Side-chain chemistry of a nanobody against a sulfur carrier protein

How can a binder cover exposed hydrophobic side chains while accommodating the charged and polar groups beside them? That is the problem posed by this site on the molybdopterin synthase sulfur carrier subunit from Alcaligenaceae, where strands and loops place phenylalanine and leucine among arginine and glutamate. Every structure and outcome here is computed, and none rests on a binding measurement.

Target sequence: MITSGEPASSTAAGAAIQLLYFARVAELTGRRAERYALPGGGPVTGSDLLAQLGQRYPELAGASRLRLAVNQTHAKPGVLIHAGDEVAVFEPVTGG

Starting nanobody sequence: QVQLVETGGGLVQAGGSLRLSCAASGNTFNIDVMGWYRQAPGKQRELVAAITRSGMAIYADSVQGRFTISRDNAKNAVYLQMNSLTPEDTAVYFCNALVITYGGGIKTRDYWGQGTQVTVSS

Here is the predicted structure of the unmutated complex.
Amino acid sequence: MITSGEPASSTAAGAAIQLLYFARVAELTGRRAERYALPGGGPVTGSDLLAQLGQRYPELAGASRLRLAVNQTHAKPGVLIHAGDEVAVFEPVTGG
Amino acid sequence: QVQLVETGGGLVQAGGSLRLSCAASGNTFNIDVMGWYRQAPGKQRELVAAITRSGMAIYADSVQGRFTISRDNAKNAVYLQMNSLTPEDTAVYFCNALVITYGGGIKTRDYWGQGTQVTVSS
């Protein structure tokens, strides 16, 4: 039996990213920030991350098109996201 | 706690420019994200721009290319350079600061300024 049973044990902080949520995304997730453990230690694509977030927060499926920014300004869906990255999730189109 | 004070708002003609400034005071906090939001009469408050401590910036599509956000981490200040203004940019602009506390779990606290009026006349 494996002595560690949870992904948050030992080195999880080194294999995680910092998610930042803005505006309606923050409303729909109920959070401004979240540490997200990368499956297998990463990397993952922006598209994979958005898909996983939509599964975790089904209310994001009703939002307009979500966008990511990774370590710089806006990023393409194919961007690679590595452990330690800072990732913003937001709606770039204003709505009321 | 953190107090935010906005300056730089005012009346400007369409096509003009303004620069908003926001200074945070408080001697104990690291501010992880600073940003600008705006609210026009009868509308919801909306994100304009935000910038992290590392310099990652995001913008609403309506301002991309016209507005530039920047920050001075030593002064805990954030700035919004607004160029090519149109009457649709008329709103109260609010400074925002997000403090993230890391520990056994992530805790967040938002701080807001009182707002500064920007009015763009045609």

Residues are numbered sequentially along each chain, not by an antibody scheme. In the starting model, the binder's CDR2 loop lies against the target's F22, F90, E86 and the stretch from A69 to Q72. CDR3 meets target R32 to R35, and the framework reaches target R67 and P92 to T94. Each variant makes one substitution in the running best, initially the starting design, and is compared with it.

1. With T to R at position 108, in CDR3, is predicted binding to the target tightened or loosened? Result: Greatly loosened, by the look of it. Binder T108 rests against target R32, whereas the arginine variant cannot be placed reliably on the target. A long, positive side chain probably crowds and repels R32. The starting design remains the running best.

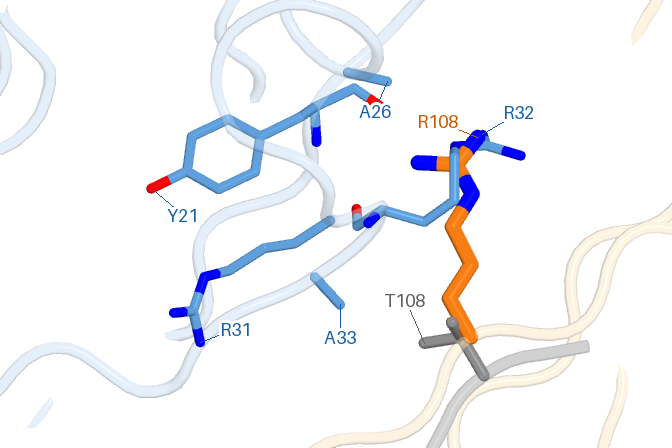
T to R at position 108, overlaid on the earlier pose near target R31, R32 and A33, with the old side chain gray, the new one orange and target residues blue. Each close-up shows one of several predicted models, with close polar atoms joined by dashes; a bond that most other predictions lack is treated as absent in the text.

2. Does M to Q at position 56, in CDR2, favour predicted binding or disfavour it? Result: Strongly disfavours it, and the variant is dropped. Binder M56 lies along target A69, V70, N71, Q72 and E86; with glutamine, no dependable complex emerges. The two side chains have similar reach, so the likely cost is burying a polar amide where a nonpolar thioether fits.

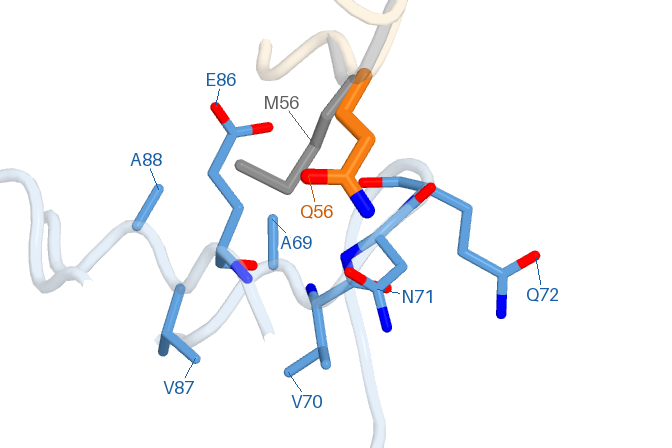
M to Q at position 56, overlaid on the earlier pose beside target A69 to Q72 and E86 to A88.

3. Is S to R at position 54, in CDR2, deleterious to predicted binding of the target? Result: No; it is advantageous in the model. Binder S54 hydrogen-bonds to target E86, while R54 leans against that residue without a salt bridge. Nearby, binder M56 gains contact with target V87, and binder A57 forms a backbone hydrogen bond with target Q72. A better-seated loop, perhaps helped by positive charge near E86, may explain the gain. R54 is carried forward.

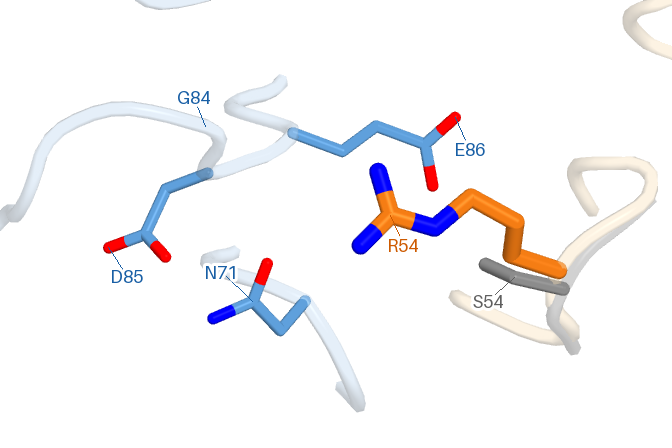
S to R at position 54, with target N71, G84, D85 and E86.

4. With T to R at position 52, also in CDR2, is modelled binding tightened or loosened? Result: Much loosened, it appears, so threonine stays. Binder T52 nestles against target E86 and hydrogen-bonds to it. Arginine forms a salt bridge there and touches target L20, while binder A60 reaches target V93. However, binder M56 loses target V70 and V87, and binder E46 no longer rests on target T94. The new charge pair seems to come at the price of the surrounding fit.

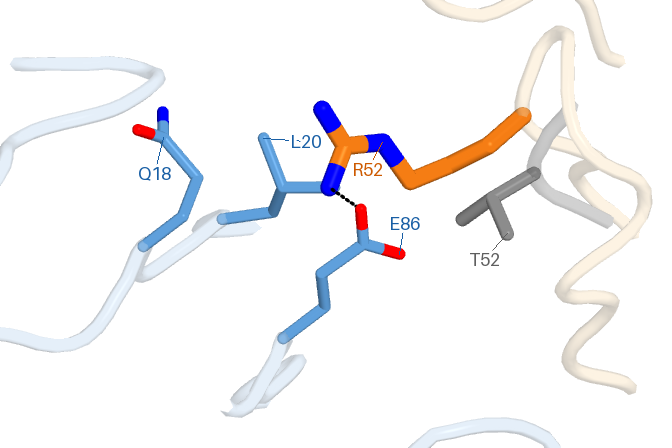
T to R at position 52, with target Q18, L20 and E86.

5. Does M to Y at position 56 favour computed binding or disfavour it? Result: Disfavours it heavily, and methionine is retained. In the running best, binder M56 fits between target A69 to Q72 and E86 to A88. The tyrosine variant finds no convincing placement. Taken with the glutamine variant, this suggests a niche suited to a flexible, nonpolar chain, with little tolerance for a rigid ring or a polar tip.

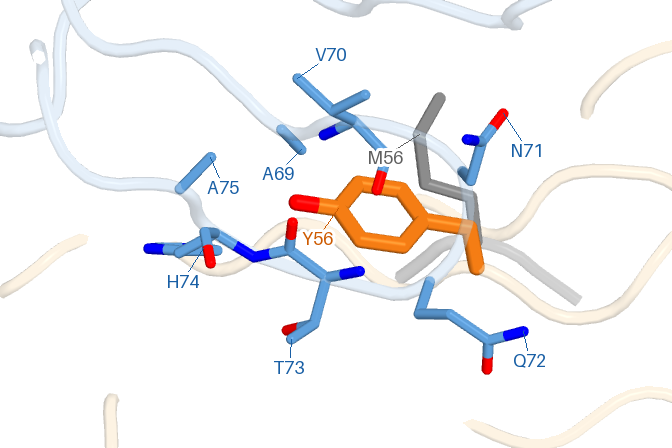
M to Y at position 56, overlaid on the earlier pose beside target A69 to A75.

6. Is V to S at position 33, in CDR1, deleterious to modelled binding? Result: No, it is about neutral, and the running best is unchanged. Binder V33 touches target L20 and F22, while serine keeps only F22. Binder I100 loses target A33, binder Y102 loses its hydrogen bond to target Q18, and binder D32 comes near the like-charged target E86. These changes look unfavourable, so the contacts do not explain the level outcome.

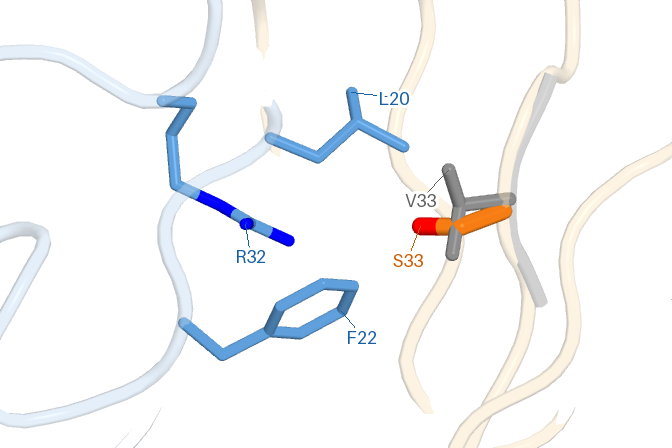
V to S at position 33, with target L20, F22 and R32.

7. With Y to W at position 59, in CDR2, is expected binding tightened or loosened? Result: Tightened, by the look of it. Both residues make a hydrogen bond to target H74 through their backbone, but tryptophan also lies against the histidine. Its broader ring plausibly adds enough surface contact to outweigh the loss of the hydrogen bond between binder Y102 and target Q18. W59 joins R54 in the running best.

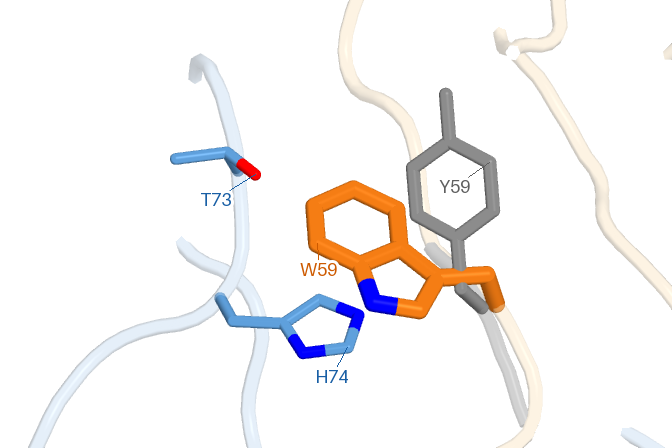
Y to W at position 59, with target T73 and H74.

8. Does T to N at position 52 favour predicted binding or disfavour it? Result: Disfavours it, so T52 remains. Asparagine preserves the hydrogen bond to target E86 but not threonine's close fit against it. Binder M56 also loses target V87 and A88, and binder I106 loses target A33. As with arginine here, a polar link to E86 seems insufficient; threonine's compact, branched shape may help seat M56.

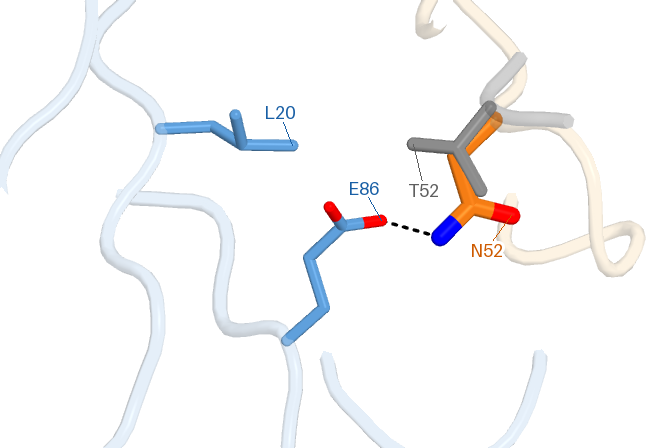
T to N at position 52, with target L20 and E86.

9. Is D to L at position 110, in CDR3, deleterious to computed binding? Result: No, it is effectively neutral and is not adopted. Binder D110 forms a salt bridge with target R32. Leucine rests against that arginine instead, and binder Y102 regains its hydrogen bond to target Q18. Either the salt bridge contributes little, as is common for exposed charge pairs, or the new contacts compensate.

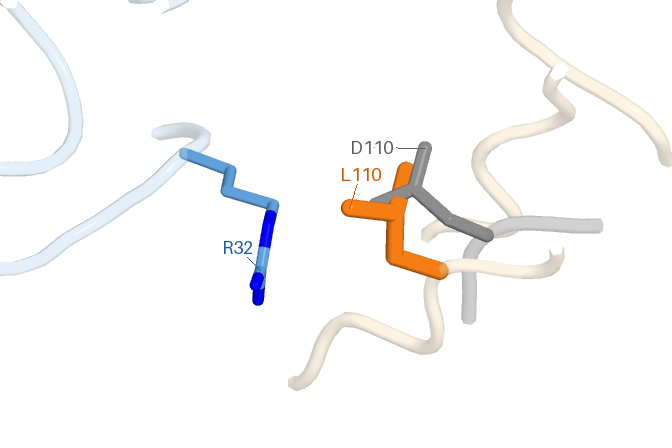
D to L at position 110, with target R32.

10. With Y to G at position 102, in CDR3, is predicted binding tightened or loosened? Result: Loosened, it seems, and tyrosine stays. Binder Y102 only grazes target Q18, and glycine makes no lasting contact. The loop's contacts shift: binder G104 and G105 form backbone hydrogen bonds with target R35 and E34, respectively, while binder I106 loses target A33 and R35. The backbone bond from binder A57 to target Q72 also disappears. Flexible glycine may let the loop adopt a less useful shape.

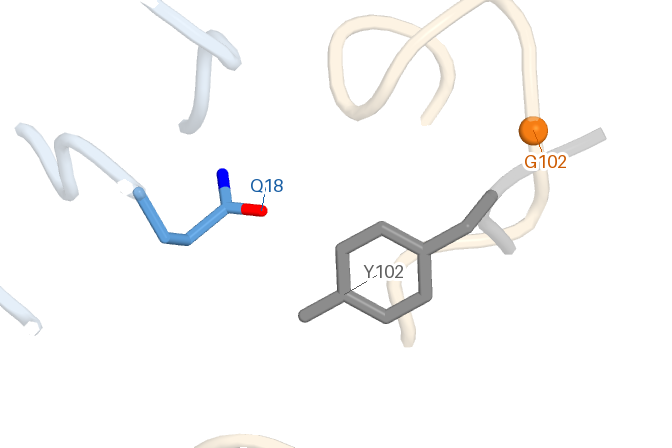
Y to G at position 102, with target Q18.

11. Does I to V at position 58, in CDR2, favour modelled binding or disfavour it? Result: Sharply disfavours it, and the variant is set aside. Binder I58 contacts target F22, H74 and F90; valine, a carbon shorter, reaches only the phenylalanines. Binder R54 gains a backbone hydrogen bond to target Q72, but binder A57 loses its own. Binder M56 also loses target V87, and binder D61 no longer sits snugly against target P92. Underfilling this aromatic hollow apparently unsettles the neighbouring interface.

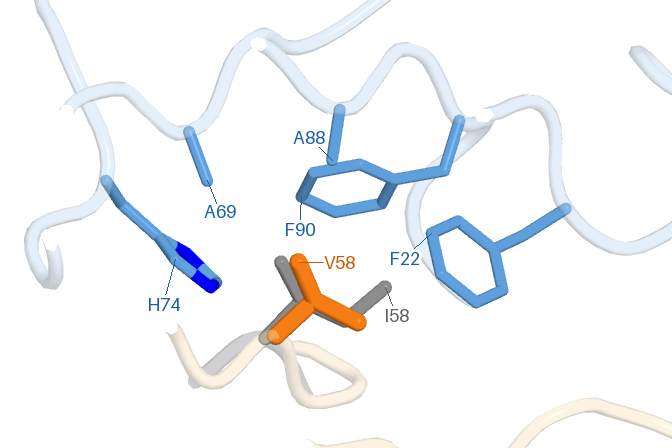
I to V at position 58, with target F22, A69, H74, A88 and F90.

12. Is L to I at position 98, in CDR3, deleterious to predicted binding? Result: Yes, deleterious in the model, so leucine is kept. Both side chains lie against target R32, and the contacts do not account for the difference. Branching closer to the backbone might strain the loop, but that is conjecture.

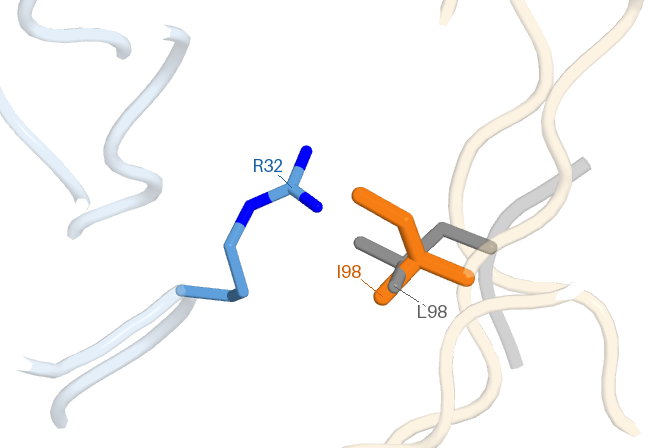
L to I at position 98, with target R32.

13. With I to D at position 106, in CDR3, is computed binding tightened or loosened? Result: Seemingly neither, and the running best stands. Binder I106 lies across target A33, E34 and R35, whereas aspartate merely brushes R35 and forms no salt bridge. Elsewhere, binder L47 gains target F90. That gain may offset the loss, or the isoleucine's contacts may simply be peripheral.

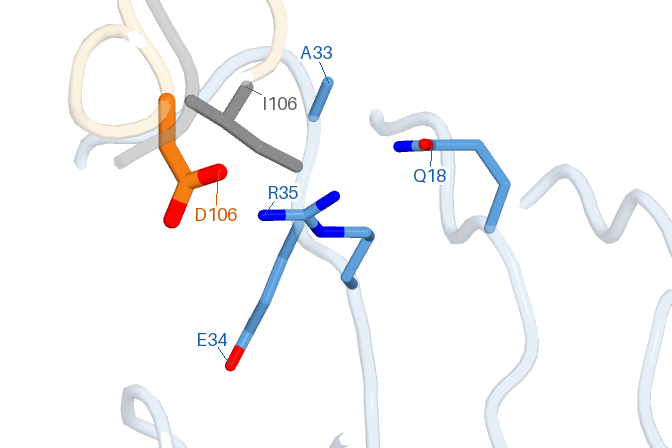
I to D at position 106, with target Q18, A33, E34 and R35.

14. Does I to Q at position 58 favour expected binding or disfavour it? Result: Disfavours it by a wide margin, and I58 stays. Isoleucine's fit against target F22, H74 and F90 gives way to a complex too uncertain to interpret. Glutamine would probably have to shed water among these rings without finding adequate hydrogen-bond partners.

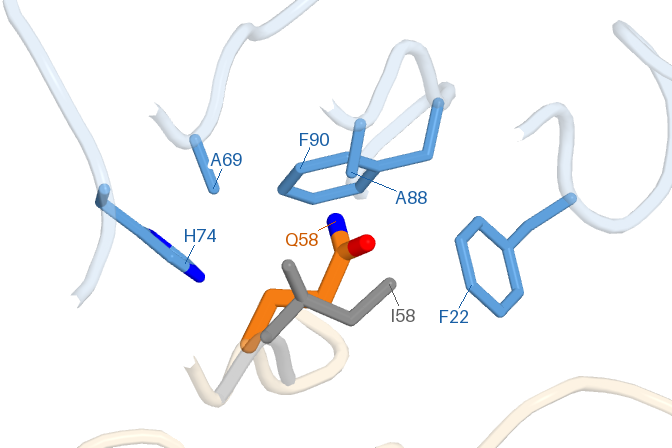
I to Q at position 58, overlaid on the earlier pose among target F22, H74 and F90.

15. Is I to Y at position 100, in CDR3, deleterious to modelled binding? Result: Yes, deleterious, and it is not carried forward. Binder I100 touches target A33, and tyrosine extends that contact to target Q18 and L20. Yet binder I106 loses target A33 and E34, and binder A57 loses its backbone bond to target Q72. The larger ring seems to gain its contacts by displacing others.

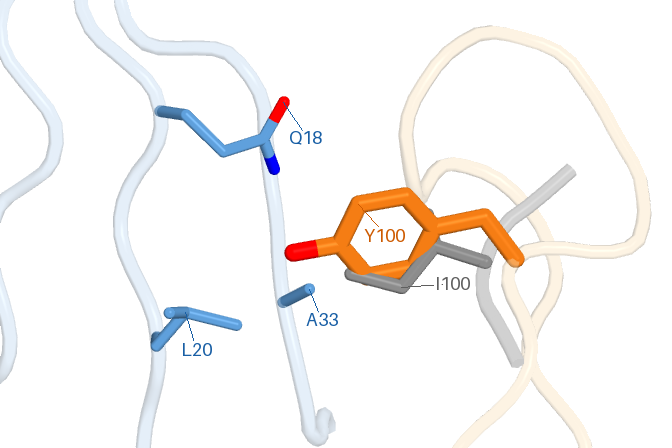
I to Y at position 100, with target Q18, L20 and A33.

16. With I to K at position 58, is predicted binding tightened or loosened? Result: Severely loosened, by all appearances, so isoleucine is retained. Where binder I58 sits among target F22, H74 and F90, lysine leaves the model without a trustworthy arrangement. Burying a charge there is probably costly. With the valine and glutamine variants, this points to a need for both nonpolar character and sufficient size.

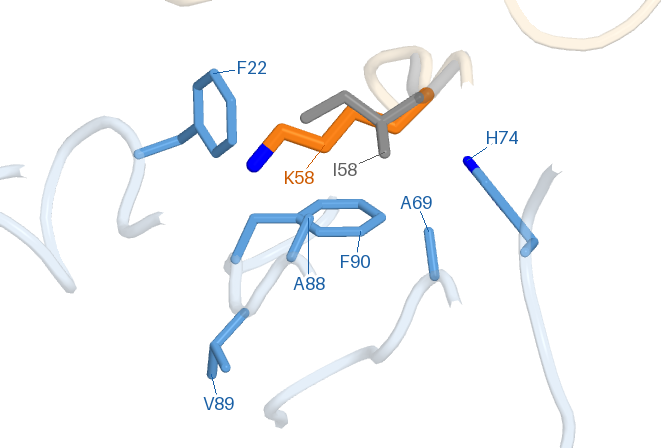
I to K at position 58, overlaid on the earlier pose among target F22, H74 and F90.

17. Does A to K at position 57, in CDR2, favour computed binding or disfavour it? Result: Favours it. Binder K57 keeps alanine's backbone hydrogen bond with target Q72 and adds a backbone hydrogen bond to target T73, while binder L47 gains contact with target F90. No salt bridge appears, so the benefit may come from how the loop sits more than from charge pairing. K57 joins R54 and W59 in the running best.

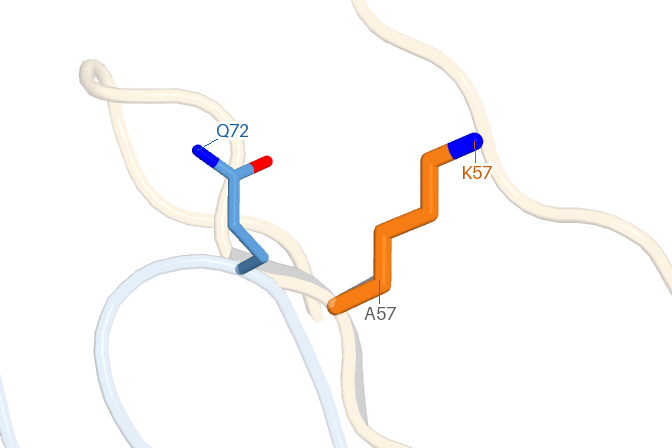
A to K at position 57, with target Q72.

18. Is W to Y at position 59, restoring the starting residue, deleterious to predicted binding? Result: Yes, deleterious, and tryptophan stays. Binder W59 covers target T73 and H74 and makes a backbone hydrogen bond to H74, while tyrosine only skims target H74 and F90. Binder K57 loses its backbone bond with target Q72, and binder I58 loses target H74. The larger ring appears to hold this whole stretch against the target.

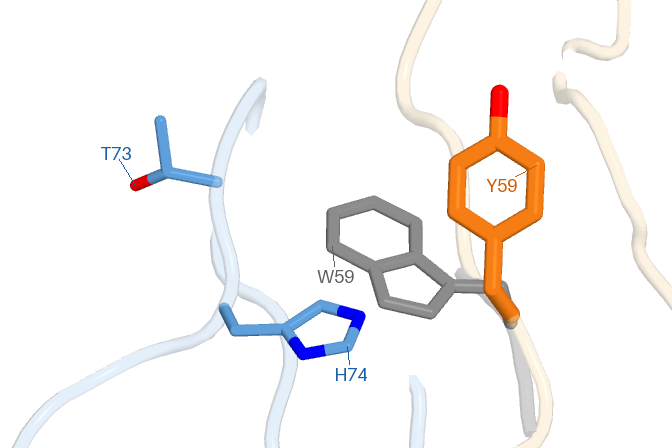
W to Y at position 59, with target T73 and H74.

The overall best is variant 17, carrying S to R at position 54, A to K at position 57 and Y to W at position 59, all in CDR2. It is predicted to bind far better than the starting design, and its interface is modelled with confidence.

Final nanobody sequence: QVQLVETGGGLVQAGGSLRLSCAASGNTFNIDVMGWYRQAPGKQRELVAAITRRGMKIWADSVQGRFTISRDNAKNAVYLQMNSLTPEDTAVYFCNALVITYGGGIKTRDYWGQGTQVTVSS

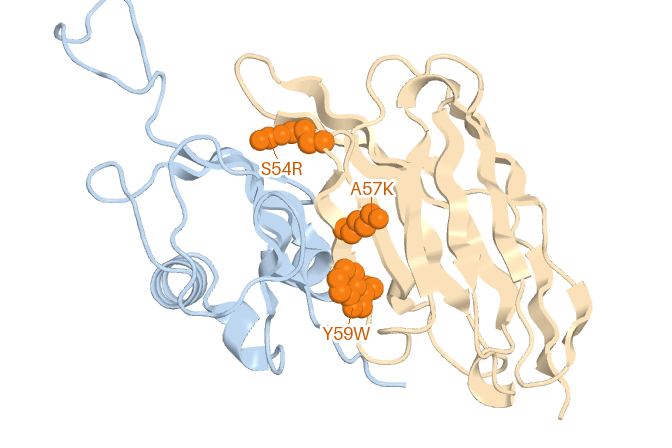
The whole final complex, with the target pale blue, the binder pale orange and side chains that differ from the start as orange spheres.

What, then, does this target want from a binder? The predictions favour a closely seated CDR2. They call for isoleucine at binder position 58, among target F22, H74 and F90, and flexible, nonpolar methionine at 56, between target A69 to Q72 and E86 to A88. Beside target E86, they prefer compact threonine at 52 and arginine at 54. Lysine at 57 and tryptophan at 59 accompany backbone hydrogen bonds along target Q72 to H74.

In CDR3, the predictions favour keeping L98, I100, Y102 and T108, while binder positions 106 and 110, like 33 in CDR1, each tolerate the one substitution tried. Binder L47 and A50 against target F22, D61 with target R67 and E46 with target T94 complete the modelled interface but are untested.

The predictions argue against an amide or bulky ring at binder position 56, a smaller, polar or charged side chain at 58, and arginine at 108, facing target R32. They also discourage adding a salt bridge or a larger contact surface when it disturbs the fit of the residues around it.